# Side-chain replacements in a minibinder against a lipocalin-like protein

The surface covered by the starting binder combined aromatic and aliphatic side chains on the target's β-strands with a short helical stretch and neighbouring loops. The target was a lipocalin-like domain-containing protein from Sphingobacteriaceae, possibly a single domain of it, and the binder was a 68-residue minibinder with four strands and a helix. All structures and binding effects here were computed, not measured.

Target sequence: MKKTLLLLMVCLGLACKKKTVNAEDDITKYSWPLQSATVSPALLINGQLETDFKTKSASQACLNHNYSIEFFKSGNFAFGSNGPLCDMISYKNATWVKNGSQITLNYGTGSSHTIQISGSVITDKYVFEQNNTTYTVTYIFTAKPK

Starting binder: QRPERYRFRFRLPNGTIEAEVVKTGDDLYVVRAYRADDPDEVLRKTAVDAKSVDEVYAFVAAFQFLRQ

Folding the sequences together gives this model.
């Protein structure tokens, strides 16, 4: 009797945790706030090597005010922020398609960008070159229940 | 007097983005970003509060590549 009751309680706890961890089953049920934005190798800014785009320099104005991505069942997506979005492209026809662990973002300009999802984490990477150095920027978004 | 002007170039796999930057006041910069092969099509024009031009560079690097 007591062992059966304990097993039931454990199963209920595991089910609740799994339900909240597996956001990749339905990305439209969550908001996706930015957890981190980093660059590697570090950039020299004001004589100091910096890696943090979210909380440092002018980029924090756009990234450190609840910057997020949201996916809609309509097939559209949007970025959100309590500050400026600092985007480069109109989002009039912004759409998403998910194929397994890949989410392809179409910005409505013929350009597309693929990001990765695993569990409750979305990872978005891009690269640029400056002075013969290749920099990788990594954005981490984490699922938050609406 | 002549305003301070800068030009950043970011080489991406799909082309080069340029950003023309003009200091317009204390801690204030105006940024115009465009593709190097199509400078008449401005991708973004925005004002940036920044303590230095290095911070403006980080600002451009942090956002314009996310959406390409």
């Amino acid at each position: 009797m007591k062992k059966t009751l304990l097993l039931l309680m454990v199963c209920l706890g595991l089910a609740c945790k799994k339900k909240t961890v597996n956001a990749e089953d339905d990305i439209t049920k969550y908001s996706w706030p930015l957890q981190s934005a980093t660059v590697s190798p570090a950039l020299l800014i004001n004589g100091q090597l910096e890696t943090d785009f979210k909380t440092k320099s002018a980029s924090q104005a756009c990234l450190n005010h609840n910057y997020s991505i949201e996916f809609f069942k309509s097939g559209n997506f949007a970025f959100g922020s309590n500050g400026p979005l600092c985007d480069m492209i109109s989002y009039k026809n912004a759409t998403w398609v998910k194929n397994g662990s890949q989410i392809t973002l179409n910005y409505g300009t013929g350009s597309s960008h693929t990001i990765q999802i695993s569990g409750s984490v979305i990872t978005d990477k891009y690269v640029f070159e400056q002075n013969n150095t290749t920099y990788t920027v990594t954005y981490i978004f984490t699922a938050k229940p609406k | 007097q002549r305003p301070e002007r800068y030009r950043f170039r970011f080489r991406l796999p799909n082309g080069t983005i340029e950003a023309e930057v003009v200091k317009t006041g204390d801690d204030l910069y105006v940024v115009r970003a465009y593709r190097a092969d199509d400078p008449d099509e401005v991708l973004r024009k925005t004002a940036v509060d920044a303590k230095s031009v290095d911070e403006v560079y980080a600002f451009v690097a942090a956002f314009q590549f996310l959406r390409q």

The binder's helix lay across target I45, F53, Y126 and F128, while its first strand paired with the backbone of target E129. Each candidate was made from, and compared with, the reference, meaning the best design so far. Residues below belong to the binder unless marked as the target's.

## 1. A33F/L66R

A33F/L66R was predicted to leave the binder holding the target far less tightly. A33, on strand 3, had made no lasting target contact, while L66, on the helix, had rested against target Y126. The candidate could not be placed reliably on the target, and the effects of the two replacements could not be separated. Neither was kept.

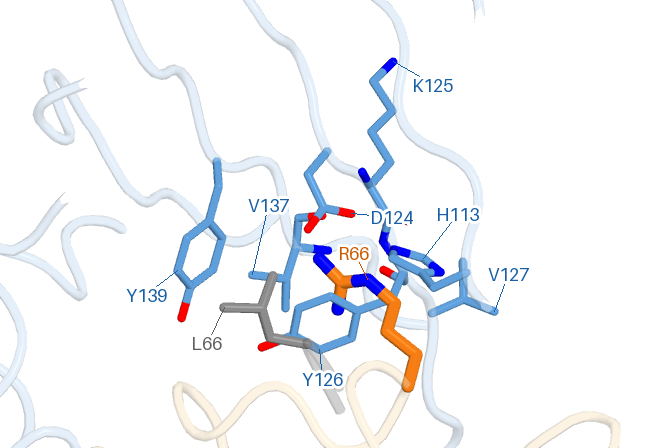
L66R, overlaid on the earlier pose near target D124, Y126 and Y139, with the old side chain gray, the new one orange and target residues blue. Here and below, any dashes link polar atoms that lie close in one sampled model; only those that persist from model to model count as bonds in the text.

## 2. A61G

Carrying A61G, the binder formed a far weaker modelled interaction than the reference. Helical A61 had touched target F128 and hydrogen-bonded through its backbone to target Y126; glycine gave no dependable binding mode. Removing the methyl group may have cost both nonpolar contact and helix stability. Alanine stayed.

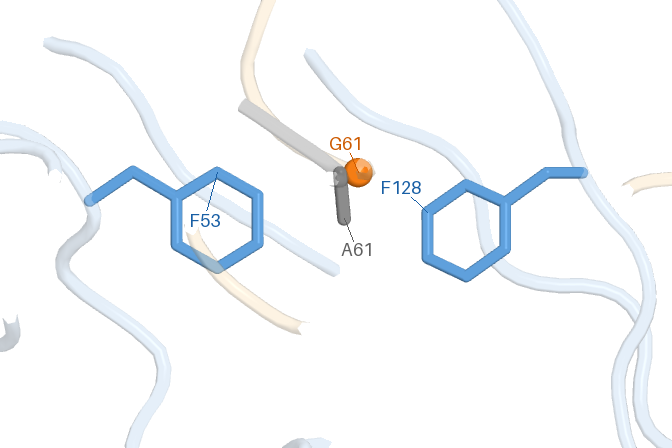
A61G beside target F53 and F128.

## 3. R44V

For the R44V variant, predicted binding was essentially unchanged. On strand 4, R44 had formed a salt bridge with target D87, hydrogen-bonded to its backbone and touched target M88. Valine kept only the methionine contact, suggesting that the polar interactions contributed little net benefit. The reference stood.

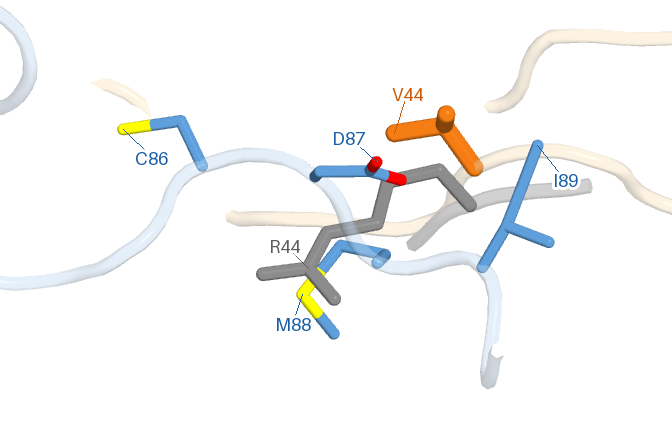
R44V beside target D87 and M88.

## 4. A62G

The bottom line on A62G was predicted binding about equal to the reference. Glycine gave up contact with target F53 and the backbone hydrogen bond to target Y126, but kept the bond to target Y139. L66 gained contact with target F128, perhaps compensating. The replacement was not carried forward.

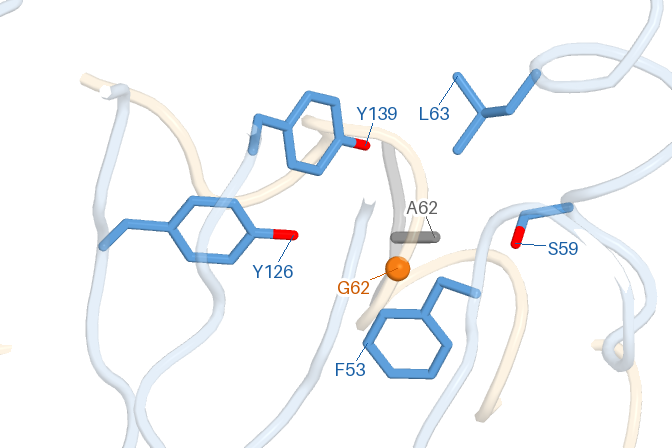
A62G among target F53, Y126 and Y139.

## 5. Y57L

Computed binding after Y57L remained comparable. Leucine met target L43 and Q130 as tyrosine had, so this helix position apparently did not need a ring. Elsewhere, gains such as a hydrogen bond from R67 to target Y139 accompanied losses that included R11's backbone pairing with target E129. The starting design remained the reference.

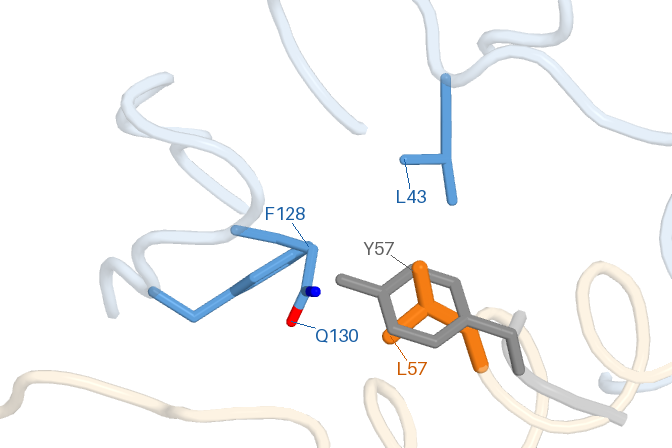
Y57L near target L43, F128 and Q130.

## 6. A61K

As a result of A61K, expected affinity fell sharply, and no reliable complex emerged. Alanine had sat against target F128, in a nonpolar setting where a long, charged lysine would probably be hard to fit or hydrate. The replacement was dropped.

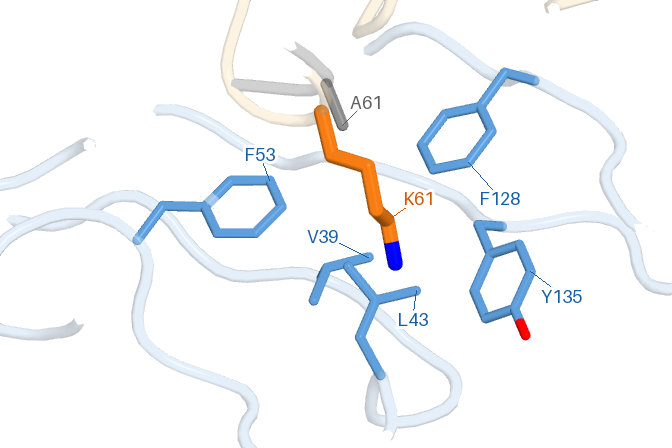
A61K, overlaid on the earlier pose near target L43, F53 and F128.

## 7. Y57I/F63V

Y57I/F63V left the binder gripping the target more tightly in the prediction. I57 only grazed target Q130 and no longer reached target L43, while V63 met target C62 where phenylalanine had met target C86. A61 gained contact with target F53, and L66 left target Y126. Smaller side chains may have let the helix settle differently, though neither replacement could be credited alone. This candidate became the reference.

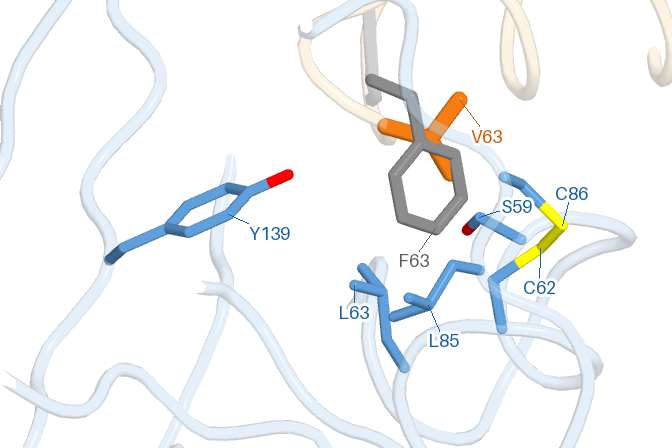
F63V near target S59, C62 and C86.

## 8. L66R

With L66R, the modelled interaction was weaker than that of the reference. Leucine had leaned on target F128; arginine instead formed a salt bridge with target D124 and lay against target Y126 and Y139. Its neighbour R67 moved from target H113 and Y126 to target F79 and I89. The new charge pair apparently did not repay the cost of putting a charge among aromatic rings, and leucine stayed.

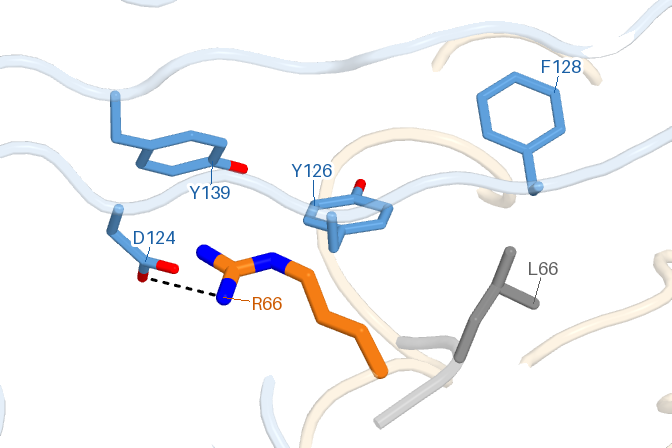
L66R among target D124, Y126, F128 and Y139.

## 9. F65G

For the F65G variant, predicted binding improved. F65 had no persistent target contact, whereas the G65 backbone hydrogen-bonded to target Y139 and the binder shifted. Q64 gained a hydrogen bond to target Y126 and L66 reached target Y67, while D54 left target I45 and N46 and A62 lost its bond to target Y126. Removing the ring probably let this end of the helix approach more closely. F65G joined the reference.

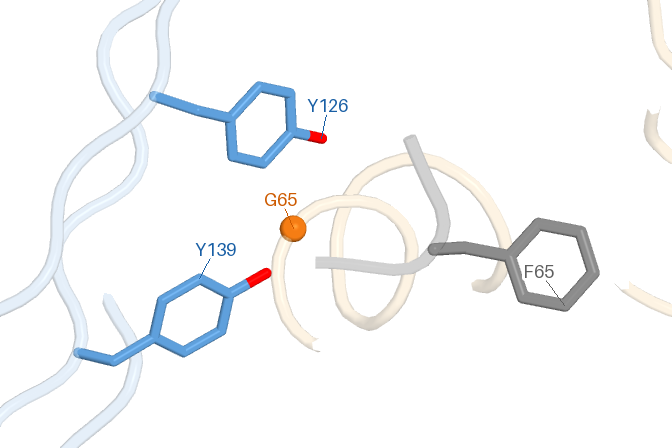
F65G near target Y126 and Y139, with the old binder overlaid on the new pose.

## 10. D49Y/A62P

The verdict on D49Y/A62P was much poorer predicted binding, with no trustworthy placement. D49, on strand 4, had only brushed target A58, while A62 had touched target F53 and hydrogen-bonded to target Y139. Proline lacks an amide hydrogen and may have distorted the helix, but its effect was not isolated. Both replacements were discarded.

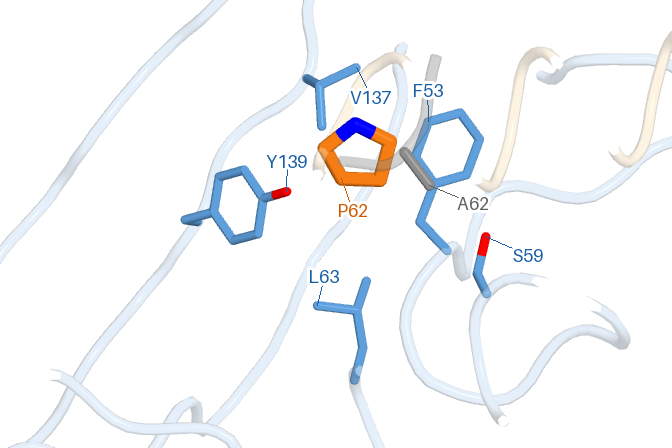
A62P near target F53, L63 and Y139.

## 11. V42L/A62F

Modelled binding after V42L/A62F deteriorated greatly, and the bound arrangement was uncertain. V42, in a loop, had contacted target I89. A62 had sat close to target F53 and Y139, where a phenyl ring may have lacked room, although V42L could also have contributed. The reference was unchanged.

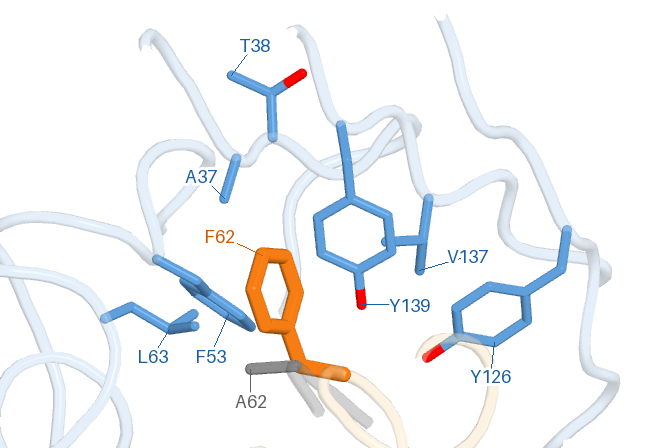
A62F among target F53, Y126 and Y139.

## 12. L66R

As a result of L66R, now made alongside G65, predicted affinity dropped steeply. In the shifted reference, leucine nestled among target Y67, Y139 and F141, with its backbone hydrogen-bonded to target Y107. Arginine yielded no credible complex. This aromatic pocket probably tolerated charge even less than the surroundings in candidate 8, and leucine was retained.

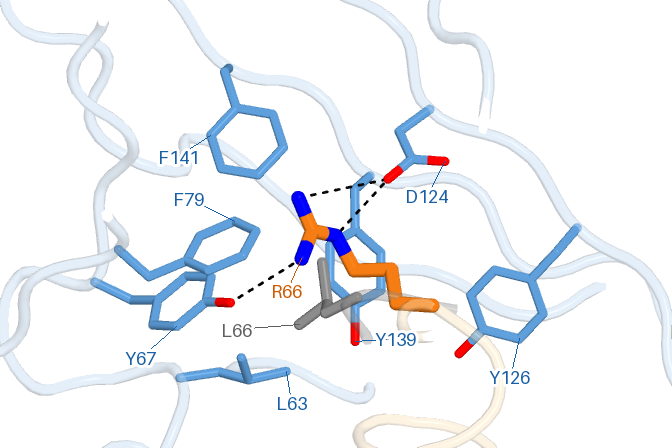
L66R among target Y67, Y139 and F141.

## 13. Q64F

Q64F was predicted to leave the binder far more loosely bound. Phenylalanine still lay against target Y126 but could not reproduce glutamine's hydrogen bond to it, and P13 lost contact with target V127. A rigid ring may have fitted this helix position poorly, though these modest changes did not explain so large a loss. Glutamine stayed.

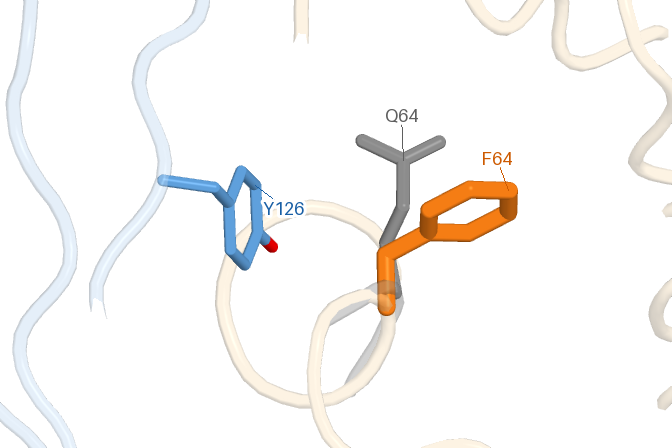
Q64F beside target Y126.

## 14. R9Y/V63W

Carrying R9Y/V63W, the binder formed a much weaker computed interaction and had no well-defined position on the target. R9, on strand 1, had skimmed target Q130, and V63 had rested on target C86. Tryptophan may have crowded the closely seated helix, but R9Y could not be excluded as a cause. Neither was kept.

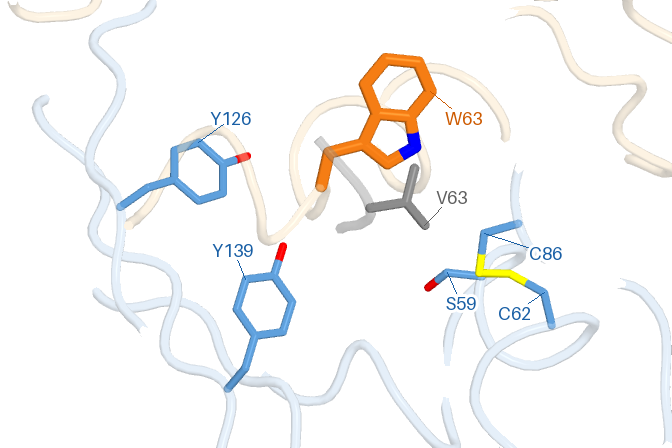
V63W, overlaid on the earlier pose near target S59, C62 and C86.

## 15. Q68K

For the Q68K variant, expected binding persisted at about the same level. The terminal glutamine had made only glancing contact with target Y91. Lysine lay against target H113 and made a backbone hydrogen bond to target S111, but contacts at a presumably mobile chain end may have been worth little. The reference kept Q68.

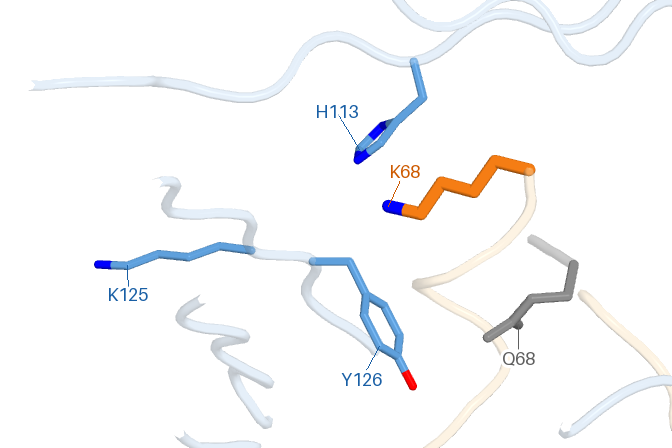
Q68K near target H113, K125 and Y126, with the old binder overlaid on the new pose.

## 16. Q68F

The bottom line on Q68F was far poorer modelled binding. Phenylalanine found target I89 and the binder shifted, breaking the hydrogen bonds from Q64 to target Y126 and from G65 to target Y139. R67 also left target Y107. The new nonpolar contact seemed to come at the expense of the helix's seating, and the candidate was set aside.

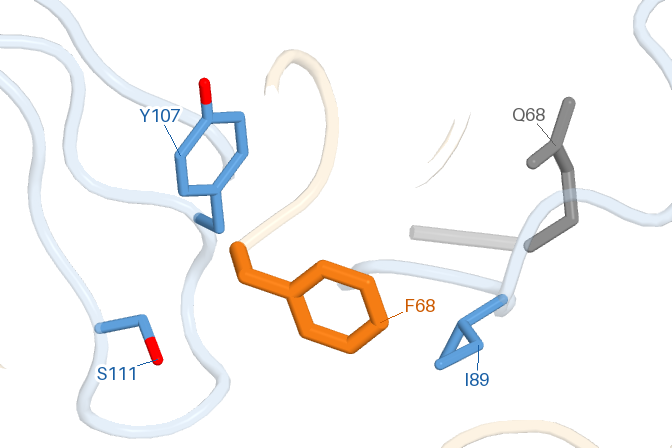
Q68F near target I89, Y107 and S111, with the old binder overlaid on the new pose.

## 17. V63Q/G65H

Predicted binding after V63Q/G65H deteriorated severely. Q63 preserved contact with target C86, but the backbone hydrogen bond at position 65 switched from target Y139 to target D87. L66 lost its hold on target Y67 and Y107, and Q64 its bond to target Y126. Restoring a side chain at 65 may have displaced the helix end, though the pair left the cause unresolved. Both were dropped.

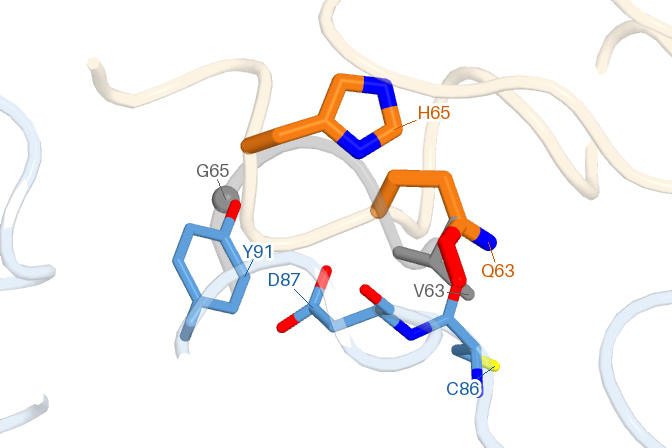
V63Q/G65H near target C86, D87 and Y91, with the old binder overlaid on the new pose.

## 18. I17L

As a result of I17L, computed affinity increased. Neither side chain at this strand 2 position made a lasting target contact. F10 gained contact with target Q130, while Q64 lost its hydrogen bond to target Y126, which was evidently dispensable. The contacts did not explain the gain; altered packing within the binder was one possibility. I17L entered the reference.

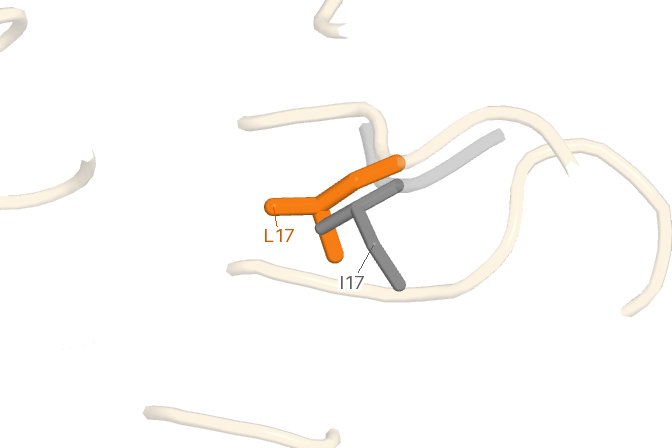
I17L, with no target residue close enough to be drawn.

## 19. A61F/Q64Y

A61F/Q64Y left the binder less tightly bound in the prediction. F61 kept its contact with target F128 and its backbone bond to target Y126, but exchanged target F53 for target L43 and Q130. Y64 only brushed target C86 and Y126. Although R67 gained a salt bridge with target D87, G65 lost its bond to target Y139 and F10 left target Q130. Together, the rings may have lifted the helix, and neither was kept.

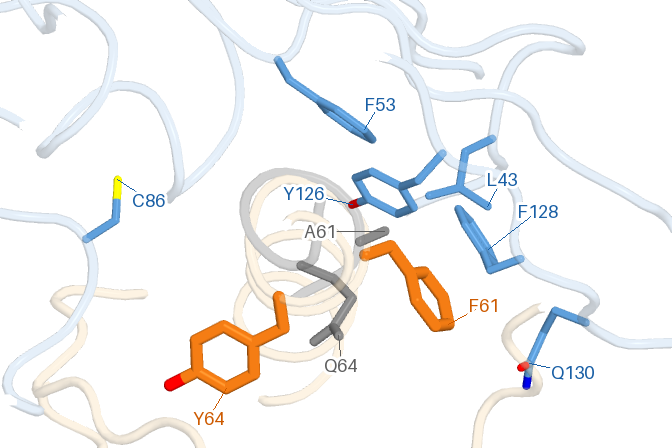
A61F/Q64Y among target L43, F53, C86, Y126, F128 and Q130.

## The final design and what the target favored

Candidate 18 was the best overall. It carried I17L/Y57I/F63V/F65G and was predicted to bind far better than the starting design, through a confidently modelled interface.

Final binder: QRPERYRFRFRLPNGTLEAEVVKTGDDLYVVRAYRADDPDEVLRKTAVDAKSVDEVIAFVAAVQGLRQ

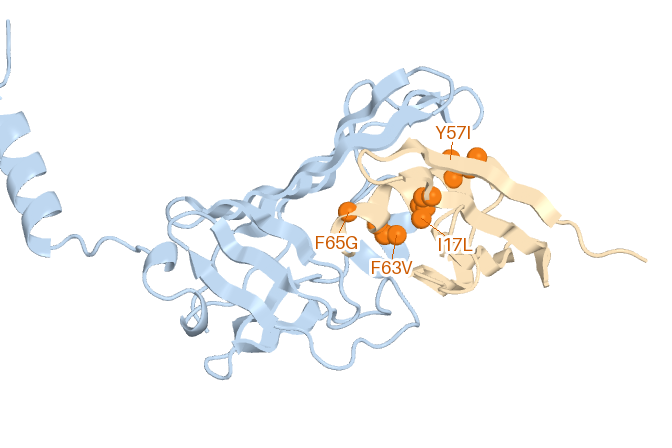
The final complex, with the target pale blue, the binder pale orange and side chains that differ from the start shown as orange spheres.

The predictions favored a helix seated closely on the target's aromatic surface, with small residues at 61, 62 and 65 whose backbones could reach target Y126 or Y139. Alanine was preferred at 61, alanine or glycine served at 62, and glycine suited 65. Around them, F59 covered the target's helical stretch, V63 met target C86, Q64 lay against target Y126, and nonpolar L66 fitted beside target Y67 and Y139.

Strand 1 extended the interface, with hydrophobic F10 and L12 against target F128 and the R11 backbone paired with target E129, although these residues were never varied. Away from the interface, leucine was favored at 17. Positions 44 and 57 accepted smaller aliphatic side chains, and 68 accepted glutamine or lysine.

The predictions argued against positive charge at 61 or 66 and phenylalanine at 64, 65 or 68. Proline at 62 and bulky rings at 61 to 63 also looked unfavorable, but only on the evidence of paired replacements. Overall, a close fit of the helix appeared to matter more than an added salt bridge or a larger hydrophobic side chain.